# Mutating a minibinder against a CPCC family cysteine-rich protein

This site on a CPCC family cysteine-rich protein from Bacillota poses a mixed chemical problem. A nonpolar helical patch lies among charged side chains and a glycine-rich loop with exposed backbone. A binder has to cover the patch while finding partners for the polar groups it shields from water.

Target sequence, possibly one domain of the protein: MTKLRDRTLFTTQQKPIKCPVCGEEYVDKYSICSICNWENDPVQLWKPDTRGGANHMSLSEAREAWKKGEPIT

Starting binder, 77 residues: MSKLSRAEAFKLFVEEIDPLIDILAKEKKKAKGKDKEEVEYINEILEMMLESLEHNEKKGLKNPKADELKEKIKSLL

Structure prediction before any mutation:
């Protein structure tokens, strides 16, 4: 029913989380991590293999790229 | 660097969430009247998908299927 009143839980949509790629800085919803360049798209966070949200690559691909020192787009 | 344009990547995103919306619609119908928390959770996911589609649109990405999905999500909420 009313999303904001009943759902202001400790969900990732309303609170900053540690960047799911590098883990170094906190990012808000749709904010771009200043360290690794990942943009925090909640759909890609919940479906880590989905490409083409806020980011070209999926979260899984971005995590792999980060390990290899490759750019995150 | 990337093999895909932004528009091509967004098309893949739309194609990925399309069947998920159908699954969520079915699960919402099952939960309605039985499990209020599940209905609210499904609505939260649908709203997040709508926000993501709108976010990409604000970045200048246009996709007729995305327009269709936005309307579908709105009809389910």
């Amino acid at each position: 029913m009313t999303k904001l009143r009943d759902r202001t839980l400790f969900t990732t949509q309303q609170k900053p989380i540690k960047c799911p790629v590098c883990g170094e800085e906190y990012v808000d919803k749709y904010s771009i991590c200043s360290i690794c360049n990942w943009e925090n798209d909640p759909v890609q966070l919940w479906k880590p293999d989905t490409r083409g949200g806020a980011n070209h690559m999926s979260l899984s691909e971005a995590r792999e790229a980060w390990k290899k020192g490759e750019p995150i787009t | 660097m990337s093999k895909l344009s932004r528009a091509e990547a967004f098309k893949l995103f739309v194609e990925e969430i399309d069947p998920l919306i159908d699954i969520l619609a079915k699960e919402k119908k099952k939960a309605k009247g039985k499990d209020k928390e599940e209905v609210e959770y499904i609505n939260e996911i649908l709203e997040m998908m709508l926000e993501s589609l709108e976010h990409n649109e604000k970045k200048g990405l246009k996709n007729p299927k995305a327009d269709e999905l936005k309307e579908k999500i709105k009809s389910l909420l």

All structures and binding outcomes here are predicted from models of the complex, not measured.

At the start, binder helix 1 places R6, F13 and E16 along the target's T50–H56 loop, with F13 also reaching target V43. On helix 2, binder I45 and M48 lie against target W46, while S52 and H55 hydrogen-bond to target D41 and E39. Binder E51 and K59 form salt bridges with target K29 and E39. Each trial mutates the running best and is compared with it.

## 1. A9→M + E40→D + E51→K

The variant ranks worse, and the starting design stays. No reliable pose emerges, so explanations rest on the old contacts. Lysine at binder position 51 turns a salt bridge with target K29 into a possible repulsion, and methionine may crowd the target loop that A9 only grazes. Binder E40 has no steady contact to lose.

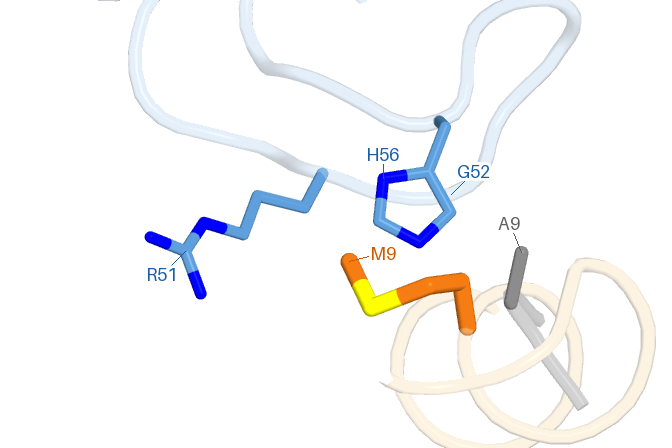
A9→M near target R51, G52 and H56, with the old side chain gray, the new one orange and target residues blue. Here and below, any dashes link polar atoms that lie close in one sampled model; the discussion ignores those that don't recur across predictions.

## 2. L4→M + E44→N + M48→Y

This combination ranks better and becomes the running best. On helix 2, Y48 trades methionine's contacts with target Q13 and W46 for F10 and K29, keeps P42, and adds a backbone hydrogen bond with Y30. Binder M4 gains a backbone bond to target H56, while N44 only brushes target T12. The broad tyrosine ring plausibly helps, but its share is not isolated.

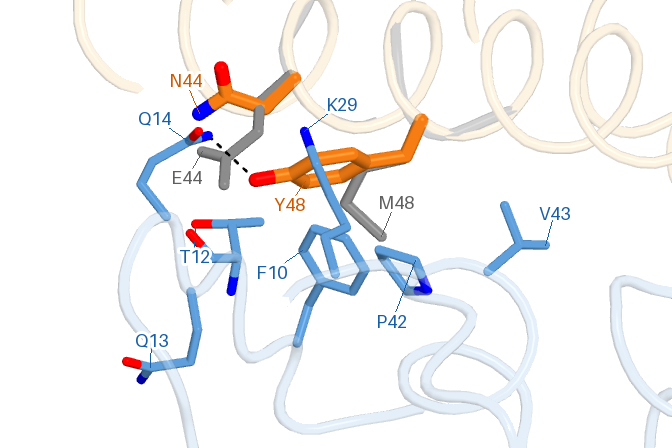
M48→Y and E44→N near target F10, T12, K29 and P42, with the old binder laid onto the new pose.

## 3. F10→M + E16→L + Y41→R

The design ranks far worse, cannot be placed with confidence, and is dropped. Leucine cannot make binder E16's hydrogen bond to target T50, and arginine puts a charge where binder Y41 rests on target F10. Binder F10 hardly meets the target, though it might support the fold.

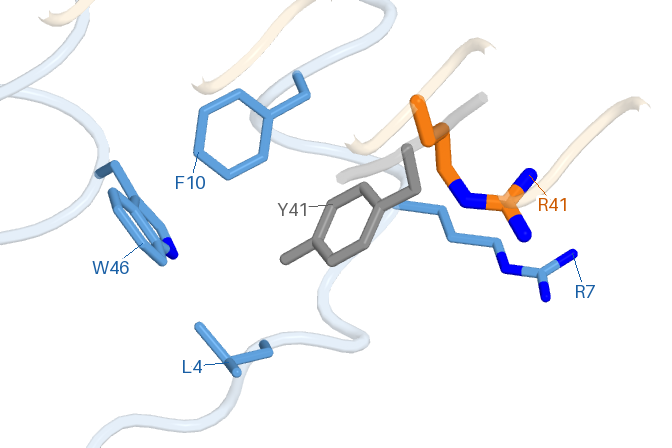
Y41→R beside target L4, R7, F10 and W46.

## 4. E16→N + Y48→Q + E51→Y

These mutations rank worse and are not kept. The shorter binder N16 scarcely reaches target T50. Binder Q48 keeps target P42 and hydrogen-bonds to W46, but gives up F10, K29 and Y30. Binder Y51 still lies on target Y30 without the salt bridge to K29. New contacts near the target's N-terminus apparently do not compensate.

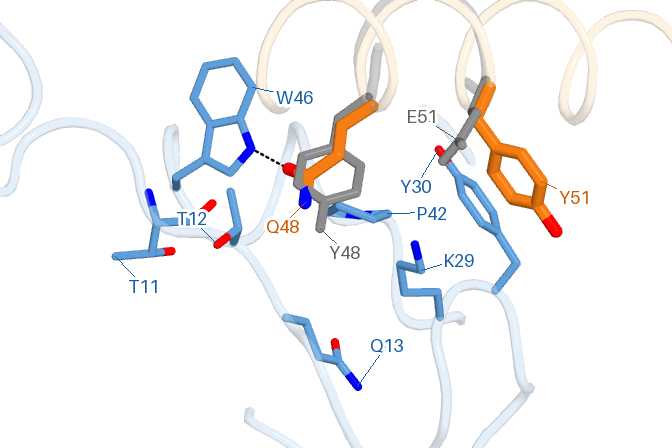
Y48→Q and E51→Y among target K29, Y30, P42 and W46.

## 5. E27→M + S52→H

The pair ranks far worse and is discarded, with no dependable pose. Binder E27 has no steady target contact, whereas S52 sits close against the target, hydrogen-bonding to D41 and, through backbone, to Y30. The likelier cause is that an imidazole ring is too large for that space.

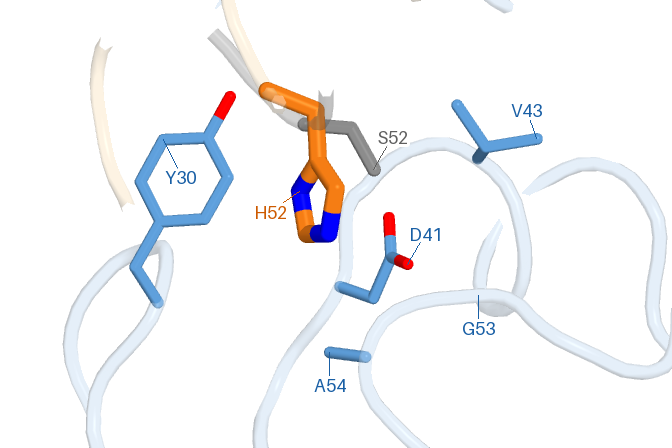
S52→H near target Y30, D41 and V43.

## 6. M4→A + S52→P + N56→D

The result ranks worse, leaving the running best in place. Binder P52 touches target V43 but loses both of serine's hydrogen bonds, and proline may distort helix 2. Binder D56, unable to donate a side-chain hydrogen bond, lets go of the target G53 backbone, and A4 leaves target H56. The pose shifts, and binder R6 also releases that loop.

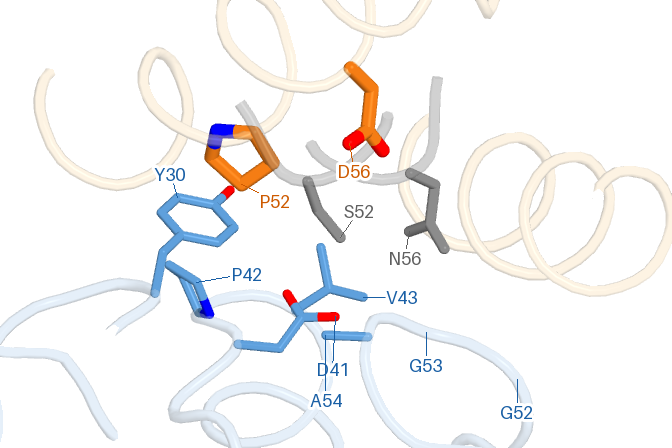
S52→P and N56→D near target Y30, D41, V43 and G53.

## 7. E38→P + Y48→L + K59→A

This set ranks worse and is not carried forward. Binder L48 packs along target F10, T11, T12 and P42 but loses K29 and Y30. Alanine removes both binder K59's salt bridge with target E39 and its bond to the A54 backbone. Binder E38 has little contact to lose, although proline could strain its helix.

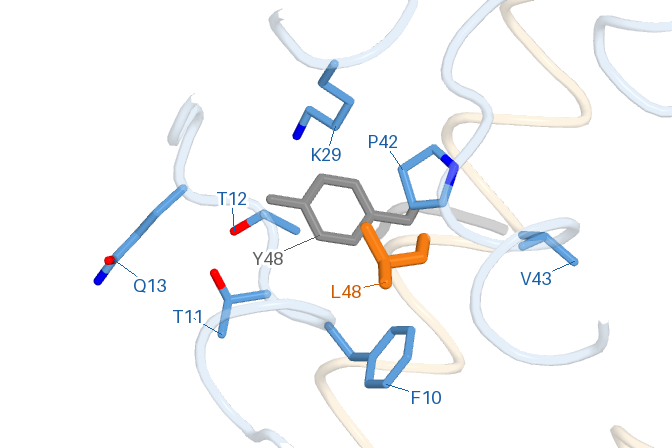
Y48→L among target F10, T11, T12 and P42.

## 8. S5→T + L12→Q

The variant ranks better and takes over as the running best. The mutated residues explain little: binder T5 loses serine's backbone bond to target H56, and Q12 only skims target R51. Elsewhere, binder Y48 gains a hydrogen bond to the target Q13 backbone and M49 settles on target V43, so the benefit may be indirect.

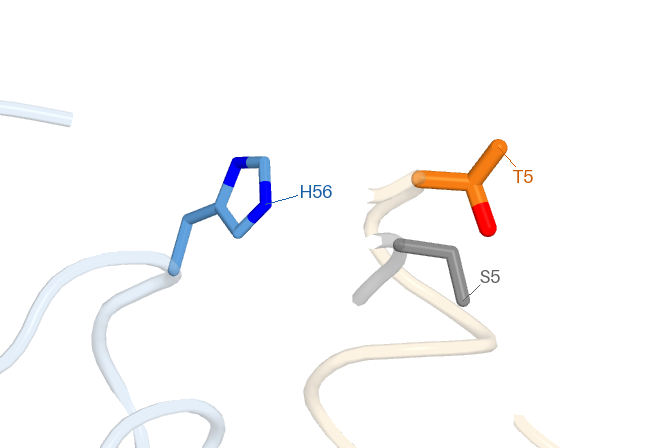
S5→T beside target H56.

## 9. A9→S + E16→F + Y48→H

The ranking is essentially unchanged, so the running best stands. Binder S9 adds a hydrogen bond to target H56, and F16 exchanges the bond to target T50 for packing on T50 and K47. Binder H48 lies on target F10 and P42 without tyrosine's hydrogen bonds. Gains and losses may cancel.

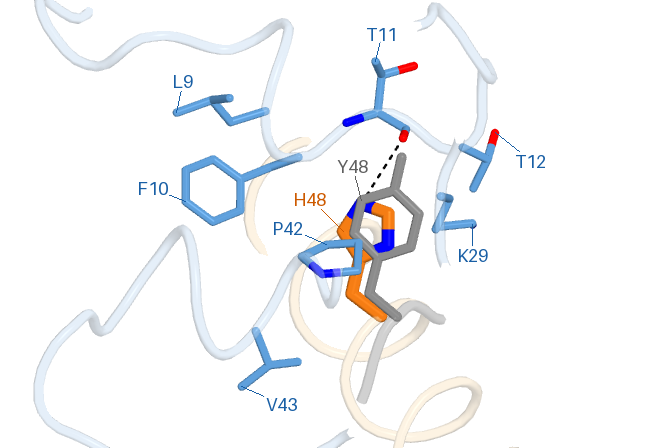
Y48→H near target F10, K29 and P42.

## 10. I45→V + Y48→M

Together these rank worse and are set aside. Binder V45 still meets target W46, with one carbon fewer. Binder M48 covers target L9, P42, V43 and W46 but loses the bonds to Q13 and Y30. Binder M49 also leaves target V43, and Y41 loses a hydrogen bond to target W46, suggesting a poorer fit around the nonpolar patch.

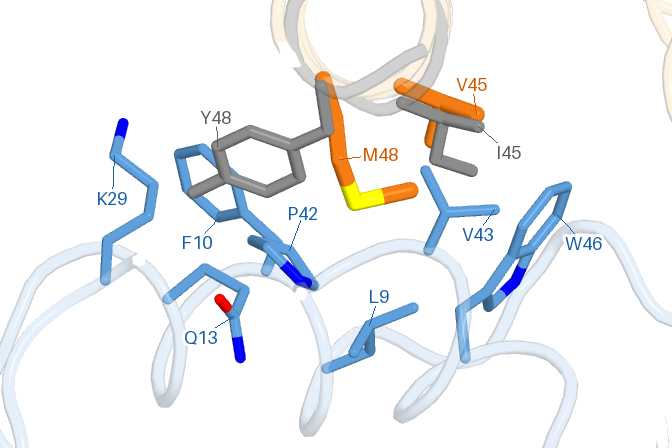
Y48→M and I45→V against target P42, V43 and W46.

## 11. M4→K + I45→E

This design ranks far worse, yields no trustworthy pose, and is dropped. Glutamate replaces the binder isoleucine lying on target W46, where burying a charge should be costly. Binder M4 bonds to target H56 through backbone, which lysine could in principle preserve, making position 45 the stronger suspect.

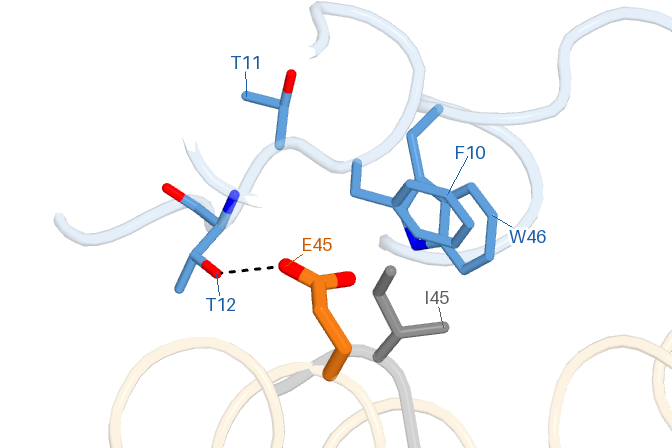
I45→E near target F10 and W46.

## 12. Q12→E + L20→E + Y48→M

The combination ranks worse and is not retained. On helix 1, binder E12 and E20 form salt bridges with target R51 and K47, but position 20 gives up its packing on target W46. Binder M48 again trades tyrosine's hydrogen bonds for nonpolar contact. Exposed ion pairs compete with water and may be poor payment for these losses.

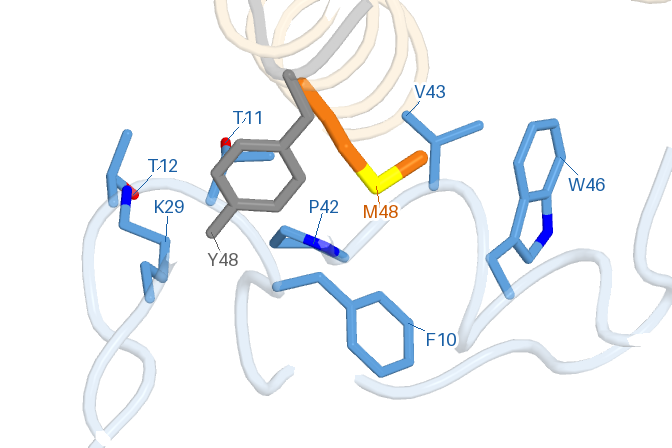
Y48→M among target T11, P42, V43 and W46.

## 13. T5→S + Y48→I

The running best holds, as this pair ranks worse. Binder position 5 remains at the fringe of target H56. Binder I48 packs on target F10 and P42 but loses Q13, K29 and Y30, perhaps because a short, β-branched side chain lacks reach. New salt bridges to target R5 and R7 do not rescue the design.

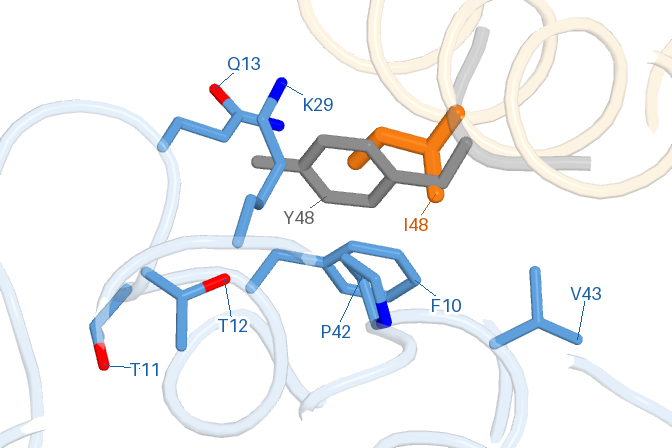
Y48→I near target F10, K29 and P42.

## 14. F10→S + F13→L + E47→T

These mutations rank far worse and are discarded. Binder F13 spans target V43 and T50 through G53, whereas leucine retains only G52. A flat ring probably suits a glycine-rich surface, where it can lie directly on backbone. Binder S10 and T47 make no steady target contact, though losing the F10 ring could also unsettle the binder's fold.

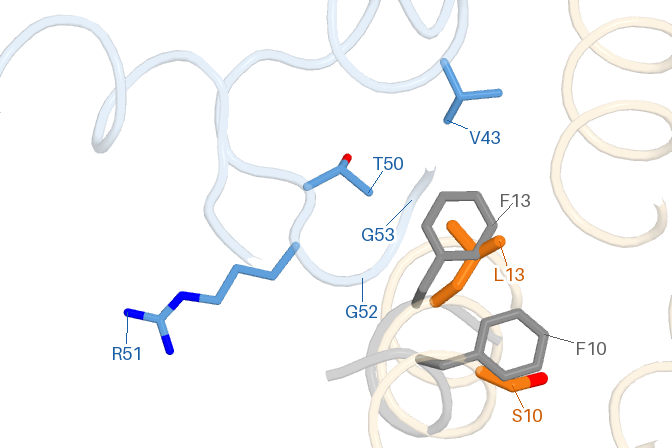
F13→L and F10→S near target V43, T50, G52 and G53.

## 15. F10→P + M49→A + K59→L

The variant ranks far worse and is dropped, with no credible pose. Each mutation is a plausible liability. Proline interrupts binder helix 1, alanine removes the bulk that M49 lays on target V43 and W46, and leucine cannot replace K59's polar bonds to target E39 and A54.

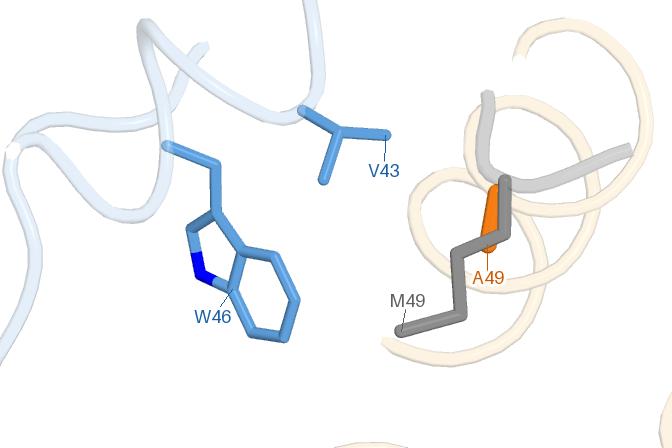
M49→A beside target V43 and W46.

## 16. L20→V + E47→K + E51→Q

This design ranks worse, so the running best is unchanged. The shorter binder V20 keeps target W46 but no longer reaches K47. Binder Q51 stays on target Y30 but, being neutral, forfeits the salt bridge with K29. Binder position 47 remains out of steady contact, and salt bridges gained with target K3 and R5 seem insufficient.

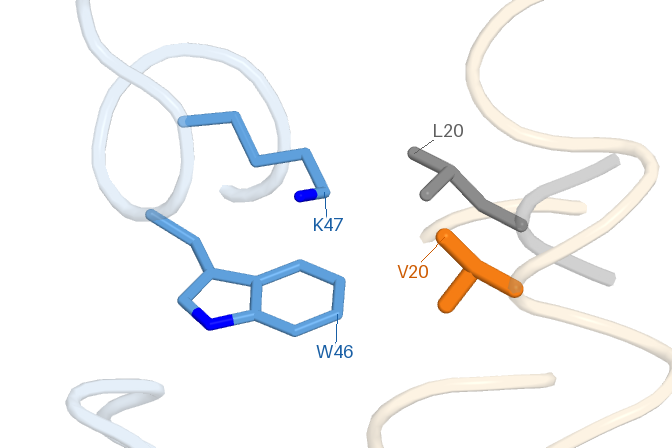
L20→V beside target W46 and K47.

## 17. Y48→R + E51→M + K59→R

The set ranks far worse and is not kept; its pose is unresolved. Arginine at binder position 48 would bring positive charge near target K29 just as M51 removes that lysine's acidic partner. Binder R59 preserves the charge facing target E39, though perhaps not the geometry.

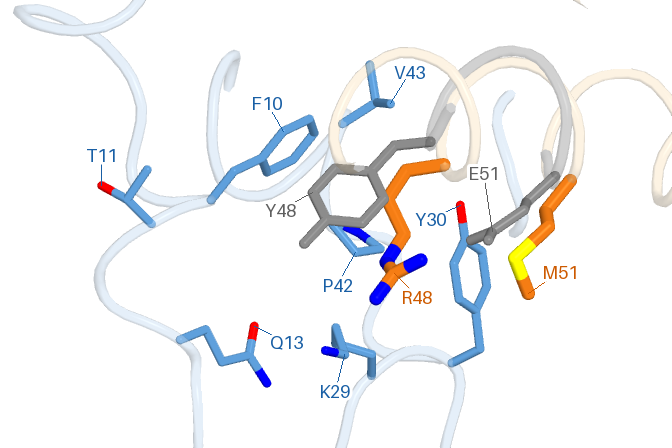
Y48→R and E51→M near target K29, Y30 and P42.

## 18. Y48→M + M49→F + S52→G

This combination ranks better and is the new running best. Binder M48 packs on target P42, V43 and W46, while F49 sets a ring against V43 and W46. Binder G52 loses serine's hydrogen bonds and barely meets target Y30, but N56 gains a bond to the target G52 backbone. Since Y48→M also appears in trials 10 and 12, which rank worse, its neighbors probably matter: glycine may let helix 2 seat more closely while phenylalanine fills out the patch.

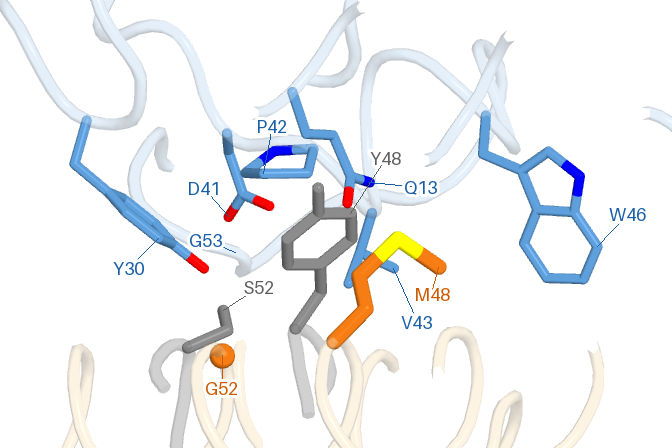
Y48→M and S52→G near target Y30, D41, P42, V43 and W46.

## 19. K3→H + I17→L + L69→D

The variant ranks better and is carried forward. Binder H3, near the N-terminus, and D69, on helix 3, have no steady target contact, and L17 only grazes target V43. Binder L20 regains target W46, while F49 loses target V43. These contacts do not clearly account for the gain.

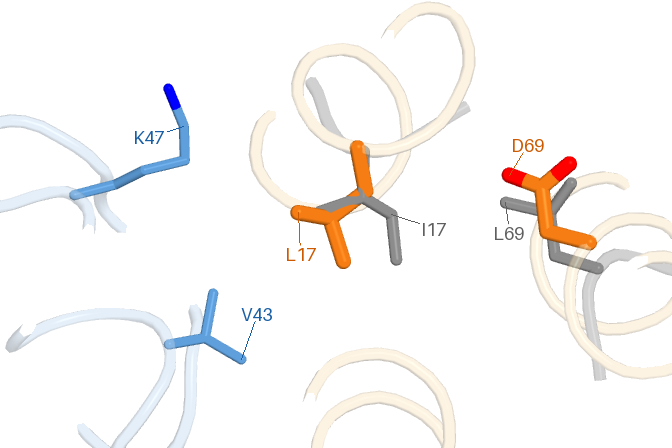
I17→L near target V43 and K47.

## The final design and what the target favors

The trial 19 design is the overall best. It ranks far better than the start and has a confidently predicted interface. It accumulates the mutations of trials 2, 8, 18 and 19, with position 48 back at methionine.

Final binder: MSHMTRAEAFKQFVEELDPLIDILAKEKKKAKGKDKEEVEYINNILEMFLEGLEHNEKKGLKNPKADEDKEKIKSLL

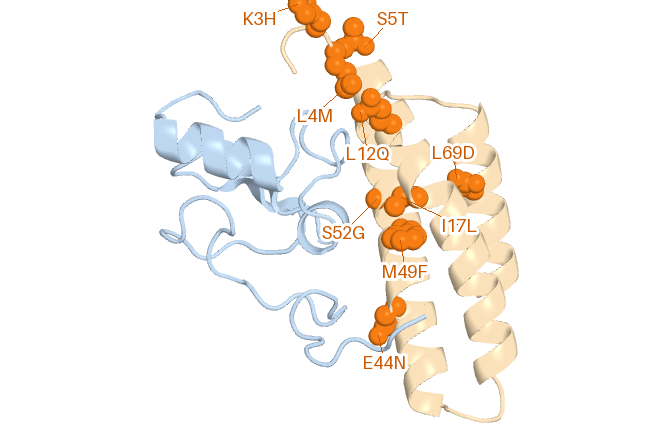
The final complex, with the target pale blue, the binder pale orange and side chains that differ from the start as orange spheres.

Because mutations come in groups, individual preferences are inferences. The predictions favor nonpolar cover for target P42, V43 and W46, supplied by binder L20, I45, M48 and F49, although I45 is not among the final model's steady contacts. They also favor aromatic rings at binder position 13, over the target's glycine-rich loop, and at 41, against target F10. Position 48 depends on context: tyrosine does well beside M49 and S52, methionine beside F49 and G52. Position 52 appears to need a very small residue.

Around this core, the models favor an acid at binder position 51 for target K29, and K59 and H55 for target E39. Binder R6 and N56 donate hydrogen bonds to the target loop's backbone, and E16 engages target T50 and K47, though phenylalanine there appears tolerable.

The predictions disfavor shortening or charging the side chains over target W46, bulk at binder position 52, proline within the helices, and replacing binder F10 despite its slight contact. Added peripheral salt bridges do not appear to make up for losses at the center.